The target is an integrase from Hydrogenophaga, possibly a single domain of it.

Target sequence: MNLASRQRPHRTPSVKDVARIRSQLEHSISDCPSDAAQRLRKKIAQTRSPQELWLLRNDAYQLISQQHDQSVAADRINRLIRFFEGWLDPKQLVRIK

Starting nanobody, numbered sequentially along the chain: QVQLVESGGGLVQAGGSLRLSCAASGFTVGSHAMHWYRQAPGKEREWVAAIIPNSSKTHYADSVKGRFTISRDNAKNTVYLQMNSLKPEDTAVYYCNVDAEVEEDYYSWYWGQGTQVTVSA

The predicted pose of the binder on its target:
């Protein structure tokens, strides 16, 4: 073990860790029945990294805003943050408004 | 444990009707978004209809709008797909689907075994 490994700002996720994050993002749009939502669910299902899943939250926000409103969308996306903690740089995990 | 069992499929002439049922256990259909999908031979599984949790709001793919009706009976924990004015293009295996919690903070998609619908010209 070298000195660089003593500072581990984020961990390497297992397949199960990624699957848990994926399931939370998929769940956030489970009541969004549009064709765009189905395409996003397919894209989420194929995504294997926390960083890429985090980027897809922008698409999820748009779908939820259209189906419900911006307040519901912000709440759902902000609730995702805790599942990404430890996997990504904390500076990336910004709340919506 | 979550289970979905579809029934009501069969062979029907074009212009005919069928009613599919999806009997659910391990969760309450009224509190979940419930979906119907279908898959024709050699094609990708496609979305057909949805019913929104805690409401009577329903949504349909354009190809079935006006012909198909999704509904639920909470007392029987069952979701239905009434299919009218059937066309040969509706021939497929029909699946019901739910996104349900497997364990704390972990959700998974559940599918039934499917029920075959065959529409002859």
């Amino acid at each position: 073990m070298n000195l660089a490994s003593r500072q581990r700002p984020h961990r390497t996720p297992s397949v199960k860790d990624v699957a848990r994050i994926r399931s939370q993002l998929e769940h956030s749009i489970s009541d969004c029945p549009s064709d765009a939502a189905q395409r996003l669910r397919k894209k989420i299902a194929q995504t294997r990294s926390p960083q890429e899943l985090w980027l897809l939250r922008n698409d999820a926000y748009q779908l939820i805003s259209q189906q419900h409103d911006q307040s519901v969308a912000a709440d759902r996306i902000n609730r995702l943050i805790r599942f990404f903690e430890g996997w990504l740089d904390p500076k990336q995990l910004v709340r919506i408004k | 444990q979550v289970q979905l069992v579809e029934s009501g499929g069969g062979l029907v002439q074009a212009g005919g009707s069928l009613r599919l049922s999806c009997a659910a256990s391990g969760f309450t259909v009224g509190s979940h978004a419930m979906h119907w999908y279908r898959q024709a031979p050699g094609k990708e599984r496609e979305w057909v209809a949805a019913i929104i949790p805690n409401s009577s709001k329903t949504h349909y793919a354009d190809s079935v709008k006006g012909r198909f009706t999704i509904s639920r009976d909470n007392a029987k924990n069952t979701v239905y797909l009434q299919m009218n004015s059937l066309k040969p293009e509706d021939t497929a295996v029909y699946y019901c689907n739910v996104d349900a919690e497997v364990e704390e903070d972990y959700y998974s998609w559940y599918w039934g075994q499917g029920t075959q619908v065959t529409v002859s010209a």

All structures and binding outcomes here are computational predictions, and none has been measured.

## Y107H

Y107H, in the nanobody's CDR3, is predicted to bind worse than the starting design. Y107 rests against the target's Q24 and H27, while its backbone hydrogen bonds to target S23. With histidine, the model cannot place the nanobody reliably. The smaller, more polar ring probably covers this patch of helix less well.

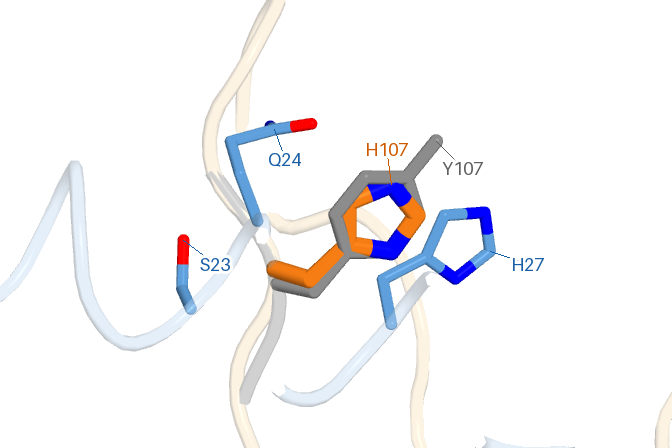
Y107H beside target S23, Q24 and H27, with the old side chain gray, the new one orange and target residues blue. These views use one predicted model apiece and draw its polar contacts as dashes; a bond that most other predictions lack is treated as absent in the text.

## H35L + D105E

The calculation strongly disfavors H35L + D105E. In CDR1, H35 hydrogen bonds to the backbone of target S30. In CDR3, D105 forms a salt bridge with target R82, touches F83 and makes a backbone hydrogen bond to Q24.

The variant has no dependable pose. Leucine's side chain cannot hydrogen bond, and glutamate keeps the charge but carries it farther out. Either swap could be responsible.

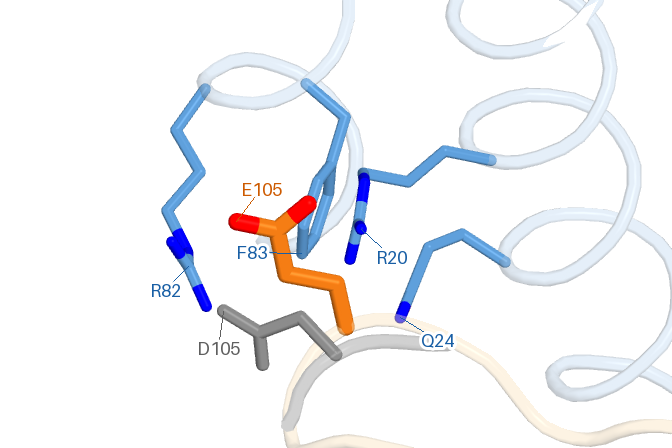
D105E overlaid on the earlier pose, with target R20, Q24, R82 and F83.

## A33G

A33G is expected to hurt badly. The methyl group of A33, in CDR1, sits against target D31, and without it the model finds no convincing arrangement. Glycine removes that contact and also allows more backbone motion, which may explain why so small a swap matters so much.

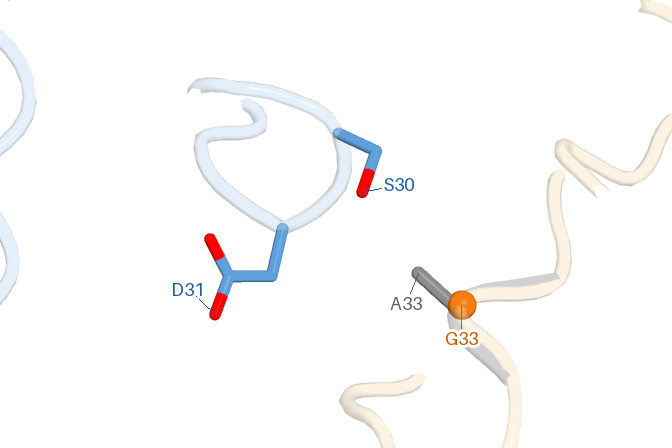
A33G overlaid on the earlier pose, with target S30 and D31.

## Y106F

Y106F is predicted to be advantageous and becomes the running best. In CDR3, Y106 lies against target R20 and S23. Phenylalanine keeps both and adds K16 and A19, while the nanobody's E103 gains a salt bridge with K16.

Lysine and arginine have charged tips, but their hydrocarbon stems make good surfaces for a ring. Dropping the hydroxyl may let this ring settle better along those stems and the alanine.

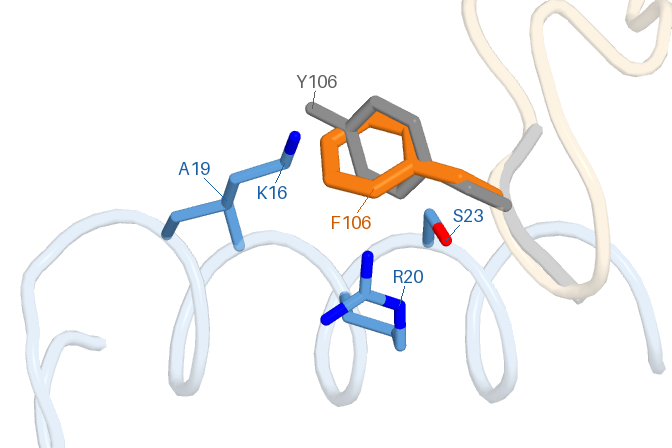
Y106F with target K16, A19, R20 and S23.

## D105A

By the model, D105A is far less likely to bind than the running best, and its placement is uncertain. Alanine cannot pair with target R82 and offers less surface to F83. With no other swap involved, this variant suggests that the aspartate side chain is an anchor.

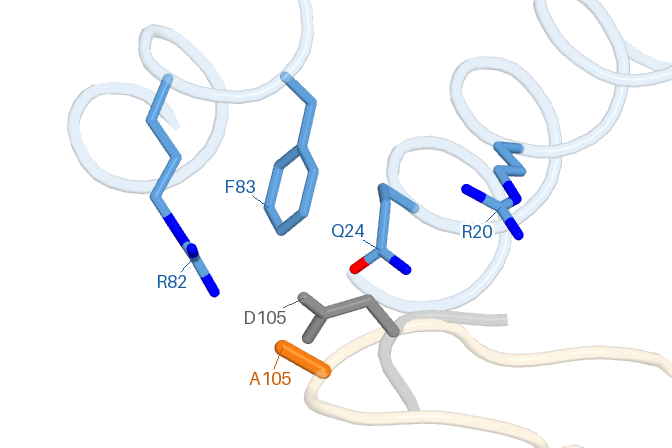
D105A with target R20, Q24, R82 and F83.

## N97R + Y107S

N97R + Y107S is predicted to be severely damaging. N97, in CDR3, only grazes target R41, so an arginine there could bring two positive charges together. Serine at 107 removes the ring that covers target Q24 and H27. No reliable pose emerges, and the two effects cannot be separated.

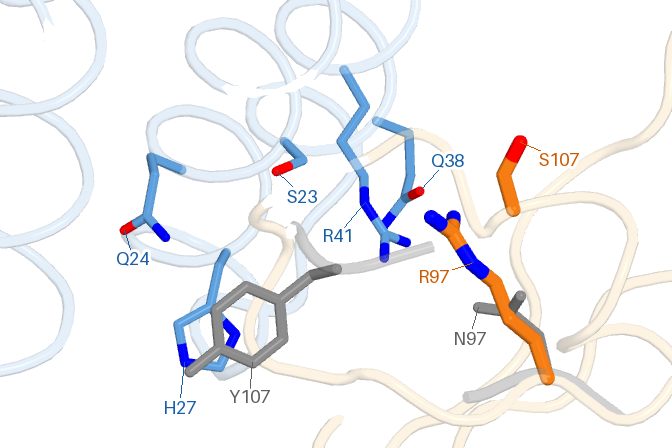
N97R + Y107S overlaid on the earlier pose, with target S23, Q24, H27, Q38 and R41.

## Y107N

Y107N is predicted to bind much worse, with no trustworthy placement. Asparagine has the backbone atoms needed for the hydrogen bond to target S23, but lacks tyrosine's broad face for Q24 and H27. The ring may be what holds that backbone in position.

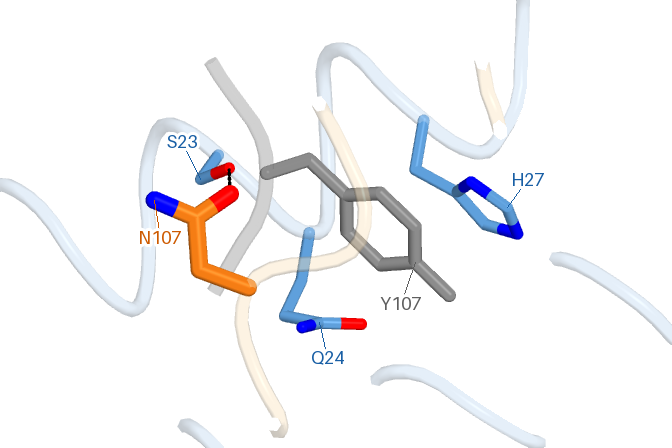
Y107N with target S23, Q24 and H27.

## E103R

The calculation disfavors E103R. In the running best, this CDR3 glutamate forms salt bridges with target K16 and R20. Arginine loses both and puts a positive charge close to R20, probably trading attraction for repulsion. The nanobody's F106 also loses touch with target K16, and its I52 with target D31.

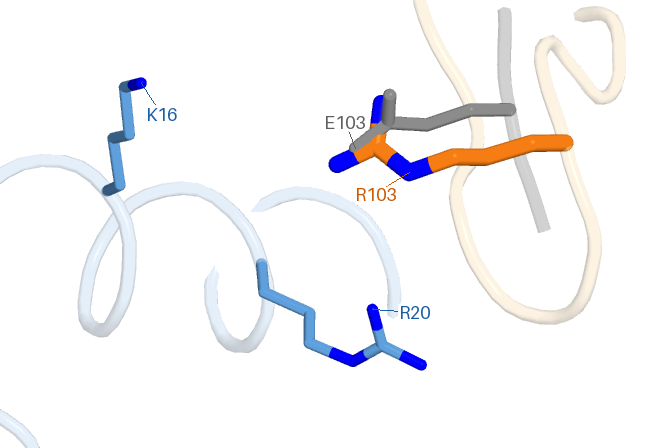
E103R with target K16 and R20.

## I52R

I52R is expected to do serious harm. I52, in CDR2, nestles against target D31 and P33. An arginine might seem a natural partner for the aspartate, but the model produces no credible complex. A long, charged side chain may fit poorly where a compact hydrophobic one meets the proline.

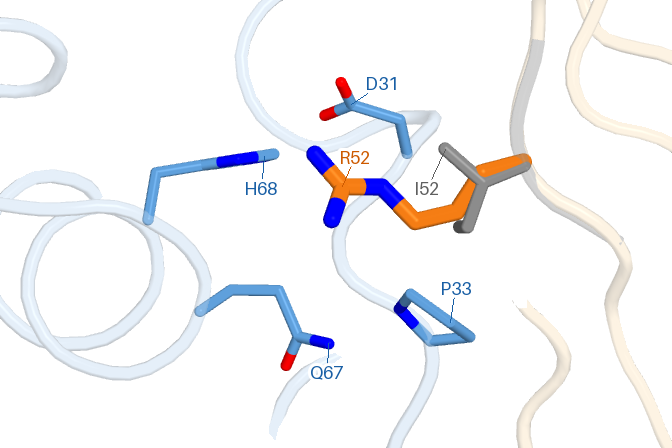
I52R overlaid on the earlier pose, with target D31, P33, Q67 and H68.

## H35Y + F106E

H35Y + F106E is far less likely to bind, by the model, and its pose is unresolved. Tyrosine is bulkier than the histidine that hydrogen bonds to target S30. Glutamate could complement target K16 and R20 in charge, but gives up the ring lying across them, A19 and S23. Neither swap can be singled out as the cause.

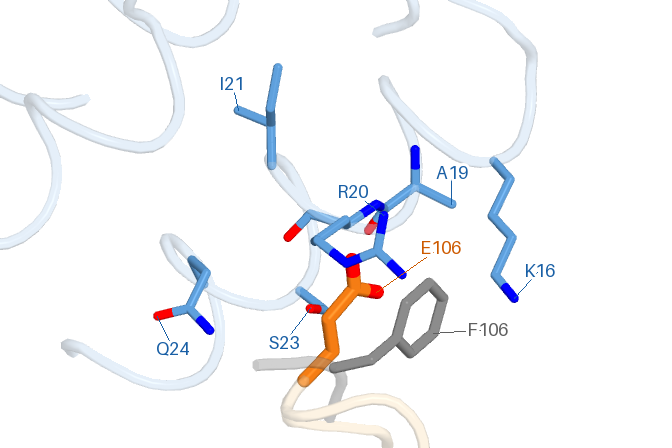
F106E overlaid on the earlier pose, near target K16, A19, R20 and S23.

## Y107R

Y107R is strongly disfavored by the calculation, which cannot settle on a pose. Arginine is large, so size alone does not seem enough to replace tyrosine against target Q24 and H27. Together with the histidine and asparagine results, this points to a need for a broad, uncharged ring.

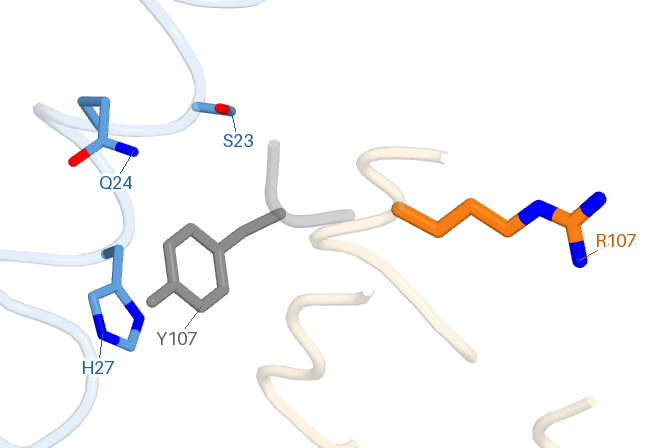
Y107R overlaid on the earlier pose, with target S23, Q24 and H27.

## S56T + A100V

S56T + A100V is predicted to bind better, and both swaps join Y106F in the running best. Neither position 56 in CDR2 nor position 100 in CDR3 makes a lasting contact with the target, before or after.

The differences lie elsewhere. The backbones of nanobody R45 and W47 gain hydrogen bonds to target Q38, replacing Y37's hydrogen bond and W47's packing there. Nanobody W109 gains a hydrogen bond to target E26, while E103 loses its salt bridge with target R20. Threonine and valine both branch close to the backbone and might restrain their loops, but the contacts do not show which swap helps or why.

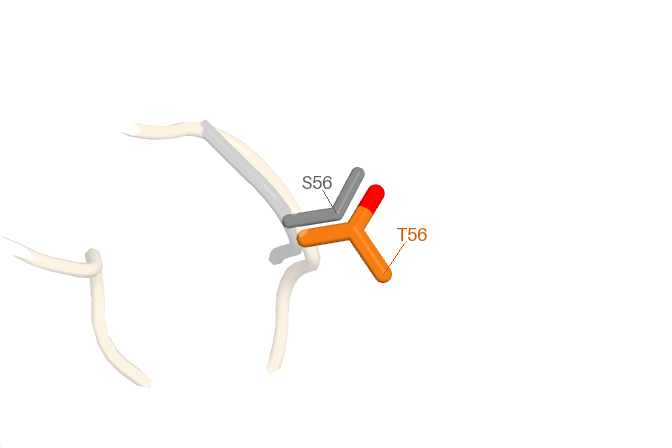
S56T, with no target residue close enough to draw.

## F106K

F106K is predicted to be very damaging. In the running best, F106 lies against target K16, A19 and R20. Lysine removes the ring and brings a positive charge toward two others, a plausible reason why the model finds no clear binding arrangement.

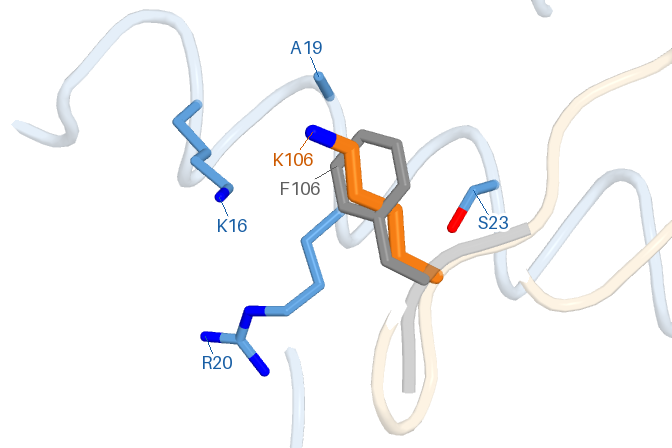
F106K overlaid on the earlier pose, with target K16, A19, R20 and S23.

## H59L

H59L is predicted to be tolerated, scoring about level with the running best, and is not carried forward. H59, in CDR2, touches target P33 and hydrogen bonds to Q67. Leucine packs against both, and the nanobody's H35 picks up a contact with P33. The extra packing may offset the lost hydrogen bond.

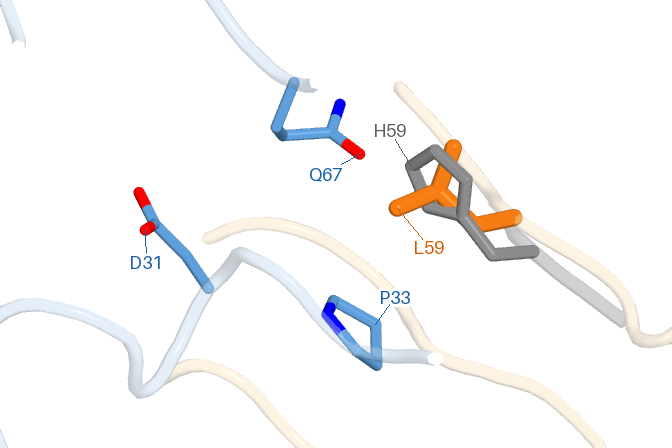
H59L with target D31, P33 and Q67.

## D105V + Y107H

D105V + Y107H is predicted to bind far worse and yields no reliable pose. Valine cannot form the salt bridge with target R82, and histidine shrinks the ring against target Q24 and H27. Y107H was already disfavored alone in the starting design, but valine's share of the damage is unknown.

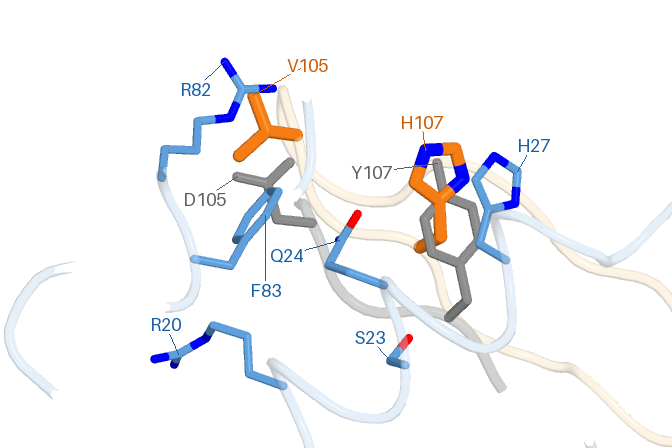
D105V + Y107H with target R20, S23, Q24, H27, R82 and F83.

## I52M

I52M is expected to hurt. In the running best, I52 touches target D31. Methionine reaches both D31 and P33, and the nanobody's W109 gains packing against target E26, so the contacts do not explain the decline. Methionine and arginine are both longer and more flexible than isoleucine, which suggests that this spot prefers a compact side chain.

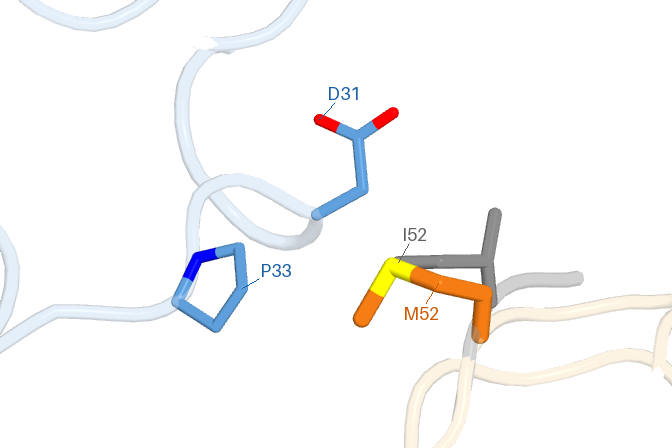
I52M with target D31 and P33.

## D99N

The calculation favors D99N, which becomes the running best. Like the aspartate, the CDR3 asparagine hydrogen bonds to target H27 and rests against H27 and S30. Elsewhere, nanobody Y37 regains its hydrogen bond to target Q38, the R45 and W47 backbones lose theirs, and I52 leaves target D31.

These shifts offer no clear explanation. One possibility is that a neutral amide keeps the useful shape while removing a negative charge near target E26.

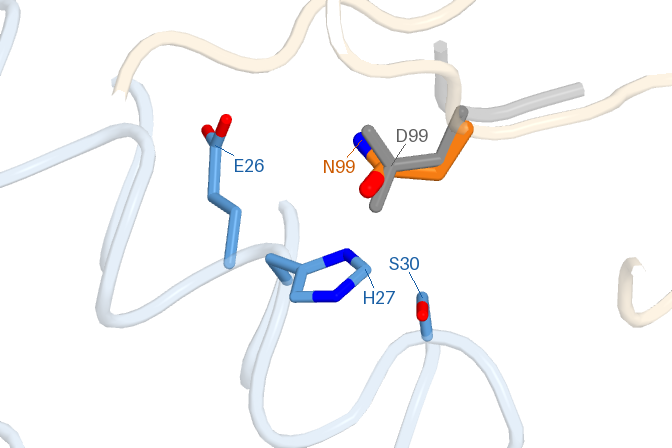
D99N with target E26, H27 and S30.

## What this target wants

The best design overall carries S56T + D99N + A100V + Y106F. It has a confidently modelled interface and is predicted to bind far better than the starting nanobody.

Final sequence: QVQLVESGGGLVQAGGSLRLSCAASGFTVGSHAMHWYRQAPGKEREWVAAIIPNSTKTHYADSVKGRFTISRDNAKNTVYLQMNSLKPEDTAVYYCNVNVEVEEDFYSWYWGQGTQVTVSA

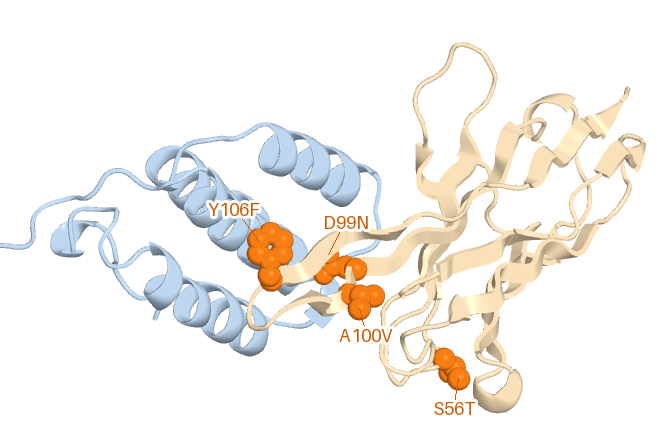
The final complex, with the target pale blue, the nanobody pale orange and side chains that differ from the start as orange spheres.

The predictions favor a CDR3 that lays two aromatic rings along the target's helix: phenylalanine at 106 against A19 and R20, and tyrosine at 107 against Q24 and H27. They also favor aspartate at 105 for target R82, and neutral asparagine at 99 for target H27. Threonine at 56 and valine at 100 are supported only as a pair.

Around the target's S30 to P33 loop, the model prefers alanine at nanobody position 33 and compact isoleucine at 52, while 59 accepts histidine or leucine. H35 keeps its hydrogen bond to target S30, though it was never swapped alone. The nanobody's framework also takes part, with Y37 bonding to target Q38 and R41, E44 pairing with K42, and W47 resting on P33.

The calculations argue against positive charge at 103 or 106 near target K16 and R20, smaller or charged replacements for Y107, losing the acid at 105, glycine at 33 and long side chains at 52.